Mutating a nanobody against a Halorientalis universal stress protein

The starting design is a 114-residue nanobody that sits against strands and neighboring loops of a universal stress protein from Halorientalis. All structures and binding outcomes here come from computation, and none has been measured.

Target sequence: MVFLVPYDGSELSKAALERATDFASDEEIIALTVIPSGRHYAEMKGWTDETVAADDVQSRLEAEVADIAPQATFEVVRTESRPPSAKIAKIIRRKAIAHDASVVFLGSAHAGRRTSPVSSIGPGVVSDESYDVYLARTRN

Starting nanobody: QVQLQESGGGLVQAGGSLRLSCAASGSYFSNANFGWYRQAPGKQREFVAISLKRRVWLAGSVKGRFTISRDNAKNTVYLQMNSLEPEDTAVYYCNVITDEFEYWGQGTQVTVSA

Backbone model:
């Protein structure tokens, strides 16, 4: 069975990934990252130091995922620079169906924050009946 | 605001059974996570069982001995604990996670004597 974990580097998405590793025994963990094009996302995350080249976002997110969940498969979907939250939710739902995911582990926050696109998509992902959703709010 | 009240803990001999209940007062949420966790003295709190909308998950150490169920009409989750062992001795906590908040009960003591 598959656990799908939308991951964007936020504390809530890190909590979701931690919970997936806690619950997994034989399940495959897929950390799914939707990466907008351009530098806007990196600037919102504060990744402006000398070690961040343009398009380094994927490498940083992959390293974070490997640190939290070494067994997880890292998967990327690239999108336009400012995708609406409904599009991100649709991508996540389609990937959950394509992987035959049993549970989507979602970091959840009610407020639509500009710094955490994954957290703003909860209602769109939770409404699908194809899989269960685990809501994660706090880290270990 | 949601309040959680655990009940059903106590002292039992090894091999015995207990049934824990956790009643949630307040709003019902069909997508809420209901769970049981436990903490033995001097140890980290550990996952025991989770009830999602359709599926349940049990920790490997209790699989086949414990069963989780929920009654959505009563907003209550249950933990049936069979074949209890001294290693199951802990404070058991009910947990509910909604899209807005995470709630914990006060805990109920389960003590399994040899």

Residues are numbered sequentially along each chain, with no antibody scheme. In the nanobody's CDR2, Ile50, Leu52 and Trp57 cover a largely hydrophobic target surface that includes Met1, Phe3, Phe23, Val103 and Tyr134, while Arg54 and Arg55 form salt bridges with target Asp132. Framework Phe47 also rests on target Phe23. Asn33 in CDR1 meets target Tyr134 and Leu135, and CDR3 runs along target Leu135 to Thr138. This design is the first reference. Each step mutates the reference, which is replaced only when a variant scores above it.

Step 1. Ile97Asn, in CDR3, leaves predicted binding about the same and is not kept. Isoleucine lies against target Leu135 and Arg137, whereas asparagine hydrogen-bonds to Tyr134 and the Leu135 backbone. Binder Arg55 also loses its salt bridge to target Asp132, so gains and losses may cancel.

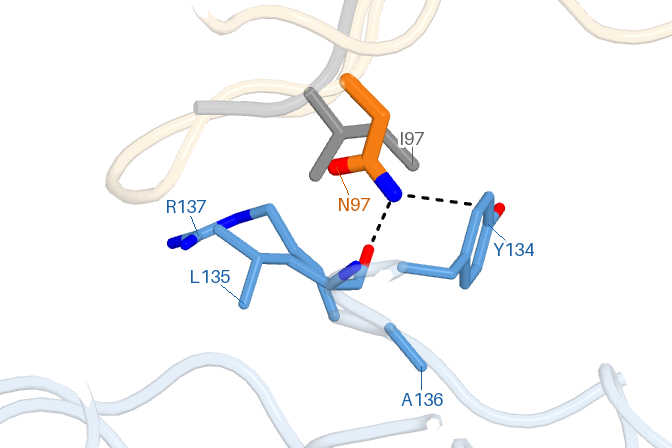
Ile97Asn, with the old side chain in gray, the new one in orange and target Tyr134 to Arg137 in blue. These views use one predicted model apiece and draw its polar contacts as dashes; the text goes by what most predictions agree on, which may be fewer bonds.

Step 2. Ile97Phe is predicted to bind worse and is dropped. The variant cannot be placed reliably on the target. A rigid ring may be too bulky where isoleucine meets target Leu135 and Arg137, but there are no new contacts to confirm this.

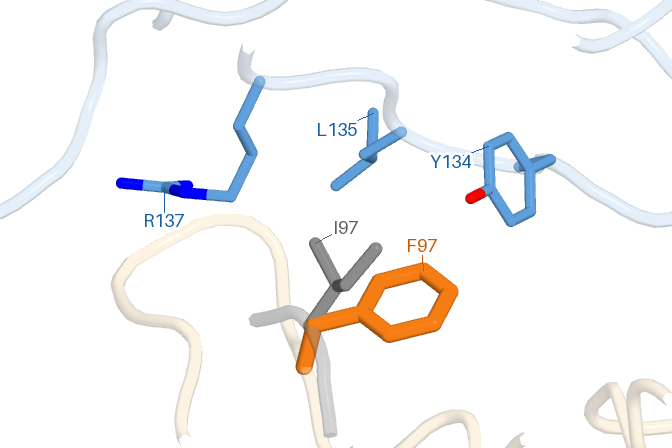
Ile97Phe beside target Tyr134, Leu135 and Arg137.

Step 3. Asn31Asp, in CDR1, is computed to be neutral, and the reference stands. Asparagine only grazes target Val126 and Leu135, and aspartate finds no lasting contact, so the added charge probably lies too far out to matter.

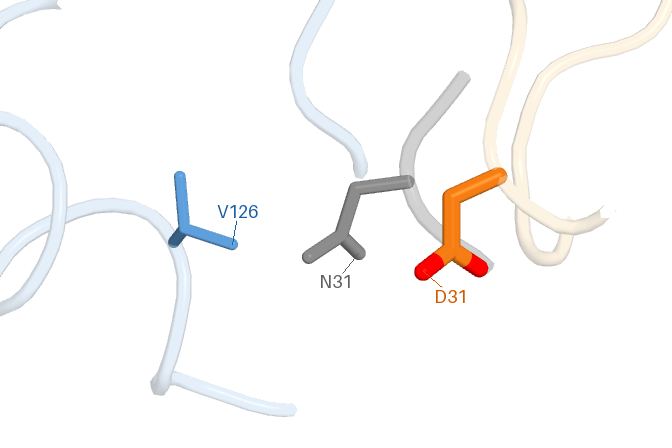
Asn31Asp near target Val126.

Step 4. Leu52Arg with Phe101Gln is predicted to destabilize the complex greatly, and both are discarded. No dependable binding mode emerges. Leu52 normally sits against target Val103, Asp132 and Tyr134, while Phe101 in CDR3 merely brushes Arg137. Burying a charge at position 52 is a plausible cause, although the two mutations are not tested apart.

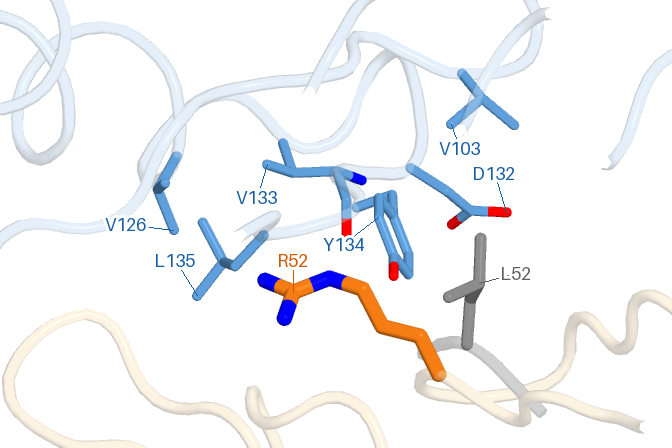
Leu52Arg among target Val103, Val126 and Asp132 to Leu135.

Step 5. Arg54Asn scores level with the reference and is set aside. The salt bridge to target Asp132 goes, as do hydrogen bonds to the Glu129 and Tyr131 backbones. Asparagine keeps the main-chain bond to Asp132 and adds one from its side chain, suggesting that a positive charge is dispensable here.

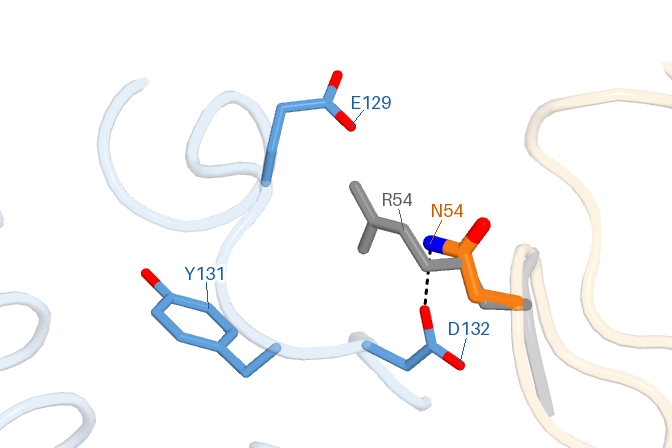
Arg54Asn with target Glu129, Tyr131 and Asp132.

Step 6. Arg54Leu with Arg55Asn is predicted to bind better and becomes the reference. Both salt bridges to target Asp132 disappear, but both positions keep their backbone hydrogen bonds to it, and binder Lys53 adds another. Leu54 lies against target Tyr131 and Asp132, and framework Lys63 gains a hydrogen bond to target Ser25. The mutated pair gives up its contacts with target Glu129 and Ser102, and binder Asn33 and Leu52 ease off Tyr134. The loop may seat better without two long, adjacent cations, though neither mutation can be credited alone.

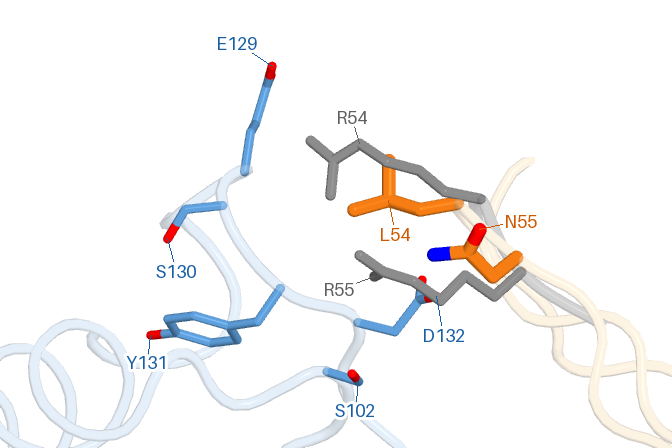
Arg54Leu and Arg55Asn with target Ser102 and Glu129 to Asp132.

Step 7. Trp57Phe is computed to be favorable and is carried forward. The smaller ring still covers target Met1, Phe3, Glu27 and Val103 but leaves Ser102, whose backbone now hydrogen-bonds to binder Asn55. Phenylalanine may fill the patch while leaving its neighbor more room.

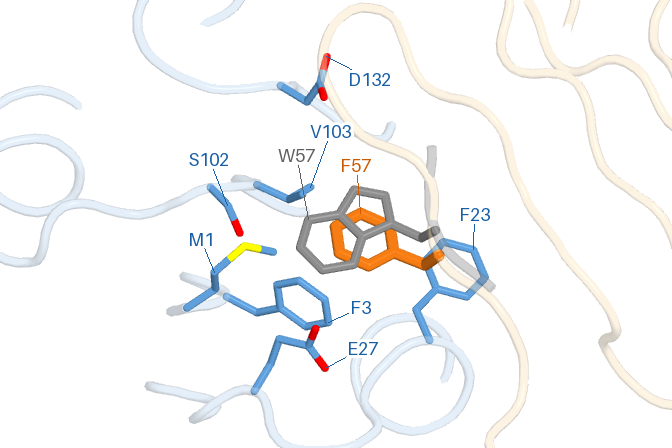
Trp57Phe with target residues including Met1, Phe3, Glu27, Ser102 and Val103.

Step 8. With Phe57Glu, predicted binding is much weaker, so Phe57 stays. The variant has no trustworthy placement. Glutamate would strip the aromatic cover from target Met1, Phe3 and Val103 and bring a negative charge near Glu27, both probably costly.

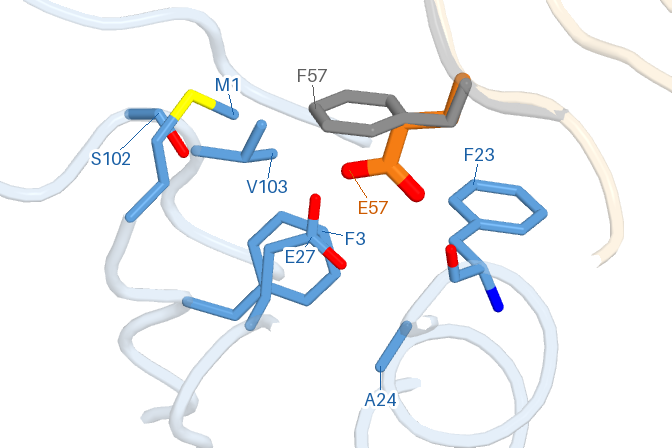
Phe57Glu overlaid on the earlier design's pose, near target Met1, Phe3, Glu27 and Val103.

Step 9. Ile50Leu with Phe57Trp scores below the reference and is dropped. Leucine keeps isoleucine's contacts with target Phe23 and Tyr134, and binder Ile97 gains contact with Leu135 and Arg137. Tryptophan again reaches target Ser102, and binder Asn55 loses its hydrogen bond there. This reversal of step 7 could explain the decline, leaving the effect of Leu50 uncertain.

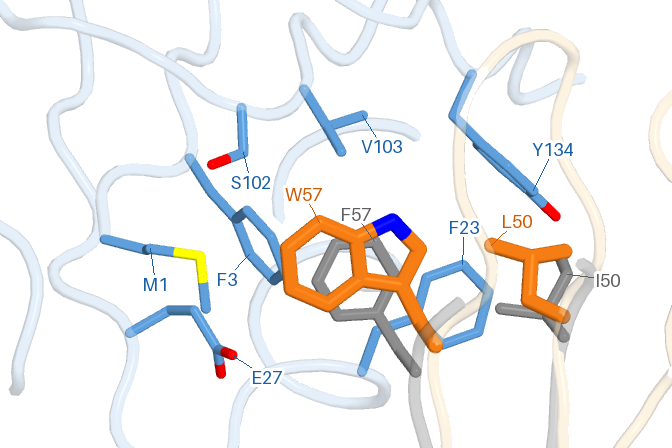
Ile50Leu and Phe57Trp with target residues including Phe3, Phe23, Ser102 and Tyr134.

Step 10. Ile50Glu is computed to be strongly unfavorable and is rejected. Glutamate still lies against target Phe23 and Tyr134, while binder Phe57 trades target Met1 for Phe23. The contacts change little, so the likely penalty is removing water from a carboxylate held against aromatic rings.

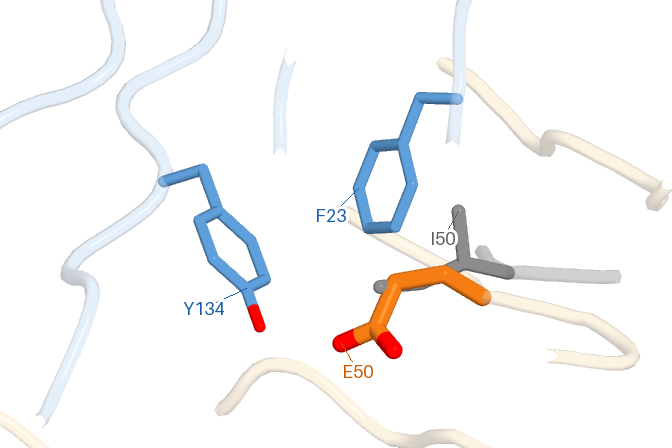
Ile50Glu against target Phe23 and Tyr134.

Step 11. Asn33Ile makes no clear difference to predicted binding and is not adopted. Asparagine only skims target Val133 to Leu135 in this reference, whereas isoleucine settles on Tyr134. Binder Leu52 also swaps target Val103 for Tyr134, so packing seems rearranged with little net gain.

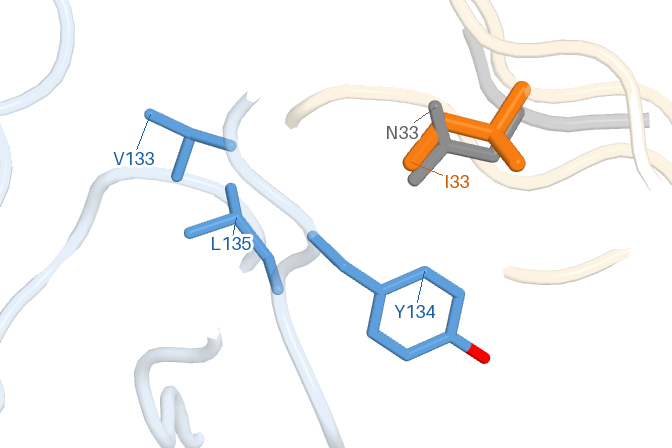
Asn33Ile beside target Val133, Tyr134 and Leu135.

Step 12. Leu58Asn, in CDR2, is predicted to bind about as well as the reference, which is retained. Both side chains scarcely reach target Phe23 and Ser25, which probably explains why the change in polarity is tolerated.

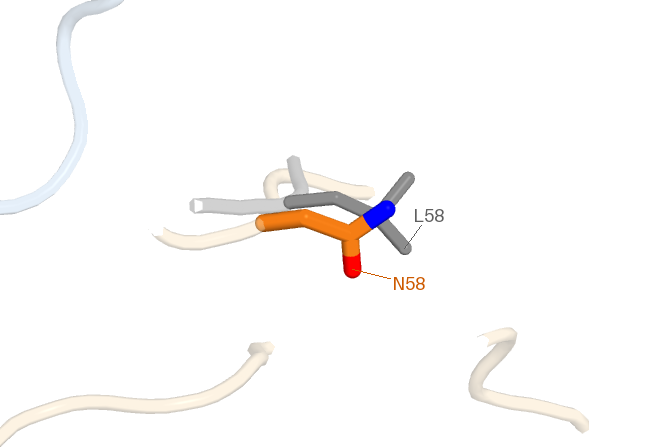
Leu58Asn, with no target residue close enough to be drawn.

Step 13. Ile97Asn, applied to the current reference, is predicted to stabilize the complex and is kept. Here isoleucine rests only on target Tyr134. Asparagine preserves that contact and hydrogen-bonds to Tyr134, Arg137 and the Leu135 backbone. Binder Asn33 also returns to target Tyr134, and binder Glu102 forms a salt bridge with Arg139. The same mutation is neutral in step 1, perhaps because there it sacrifices packing and lacks the bond to Arg137. A mutation's value can depend on the rest of the design.

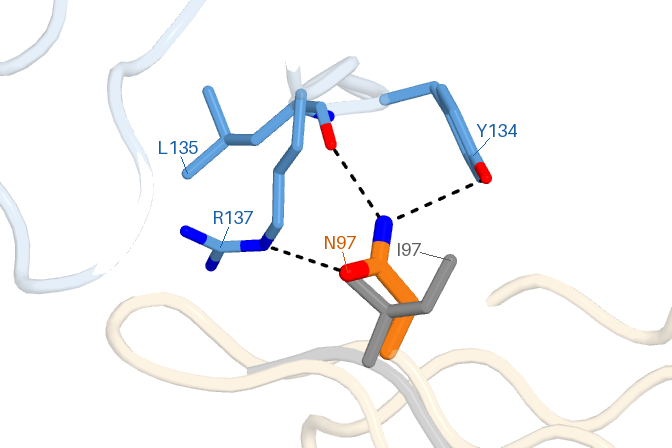
Ile97Asn with target Tyr134, Leu135 and Arg137.

Step 14. Asn33Asp scores about even with the new reference and is left out. The two similarly shaped side chains both lean on target Tyr134, and the charge appears to matter little.

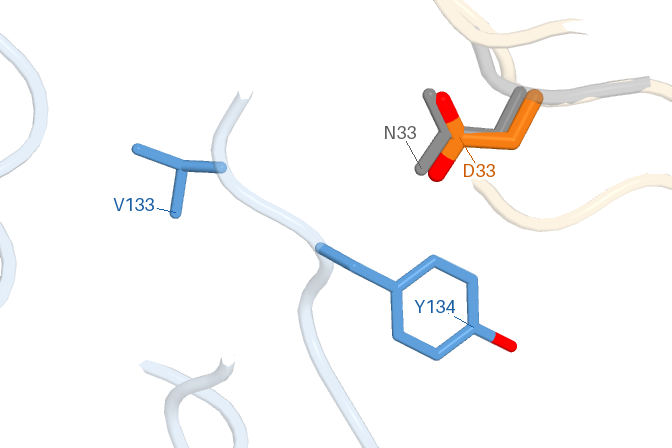
Asn33Asp next to target Val133 and Tyr134.

Step 15. Predicted binding is essentially unchanged by Leu54Lys, so leucine remains. Lysine exchanges contact with target Tyr131 for a hydrogen bond to the Glu129 backbone, and binder Glu102 loses its salt bridge. The main-chain bond to target Asp132 persists with every residue tried at position 54, which may explain the tolerance.

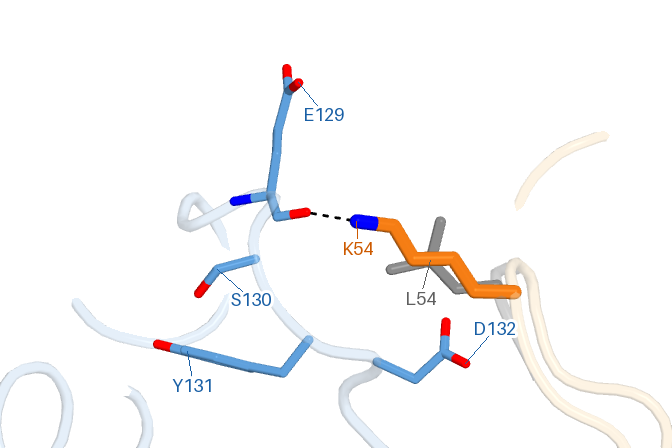
Leu54Lys alongside target Glu129 to Asp132.

Step 16. Asn55Arg with Asn97Leu is predicted to destabilize the complex and is not kept. Arginine restores a salt bridge to target Asp132. Leucine touches target Arg137 but cannot make asparagine's side-chain hydrogen bonds, and binder Asn33 slips off Tyr134. Losing that polar network may outweigh the salt bridge, though Arg55 could itself contribute to the decline.

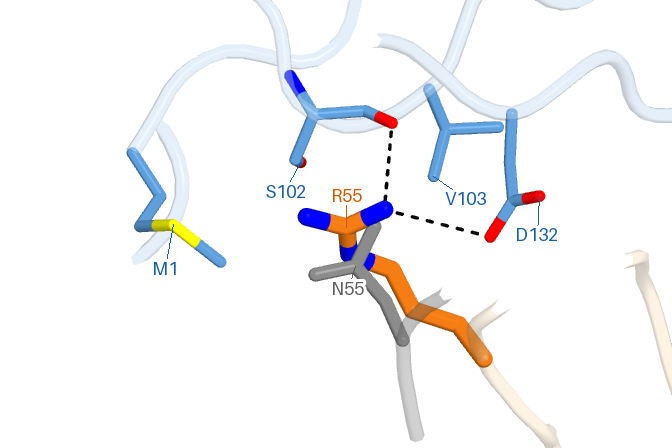
Asn55Arg with target Met1, Ser102, Val103 and Asp132.

The best design is the reference from step 13, carrying Arg54Leu, Arg55Asn, Trp57Phe and Ile97Asn. It is predicted to bind far better than the start, and its interface is modelled with confidence.

Final nanobody: QVQLQESGGGLVQAGGSLRLSCAASGSYFSNANFGWYRQAPGKQREFVAISLKLNVFLAGSVKGRFTISRDNAKNTVYLQMNSLEPEDTAVYYCNVNTDEFEYWGQGTQVTVSA

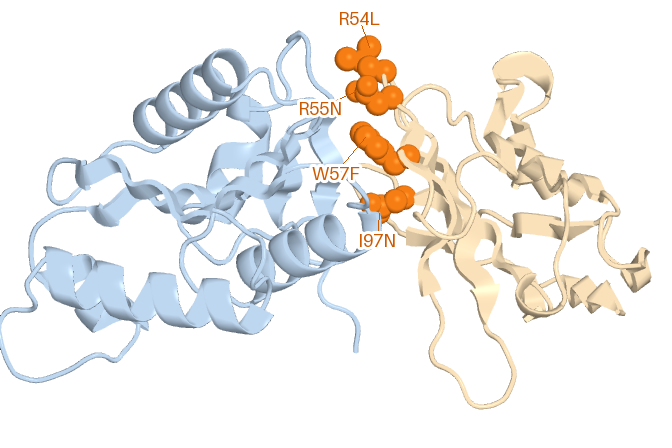
The final complex, with the target in pale blue, the binder in pale orange and side chains that differ from the start as orange spheres.

For this target, the predictions favor a hydrophobic CDR2 core: Ile50 on target Phe23 and Tyr134, Leu52 on Val103, and phenylalanine in preference to tryptophan at 57, over Met1, Phe3 and Val103. The backbone of binder residues 53 to 55 holds target Asp132 with no need for salt bridges. Leu54 with Asn55 is preferred to two arginines, although position 54 accepts varied side chains. In CDR3, the backbone of residues 98 to 100 bonds to target Arg137, and a small polar asparagine at 97 is favored once the CDR2 mutations are present. Binder positions 31, 33 and 58 are indifferent to the mutations tried. The predictions argue against glutamate at 50 or 57 and phenylalanine at 97, and less certainly, since the evidence comes from paired mutations, against arginine at 52 and leucine at 97.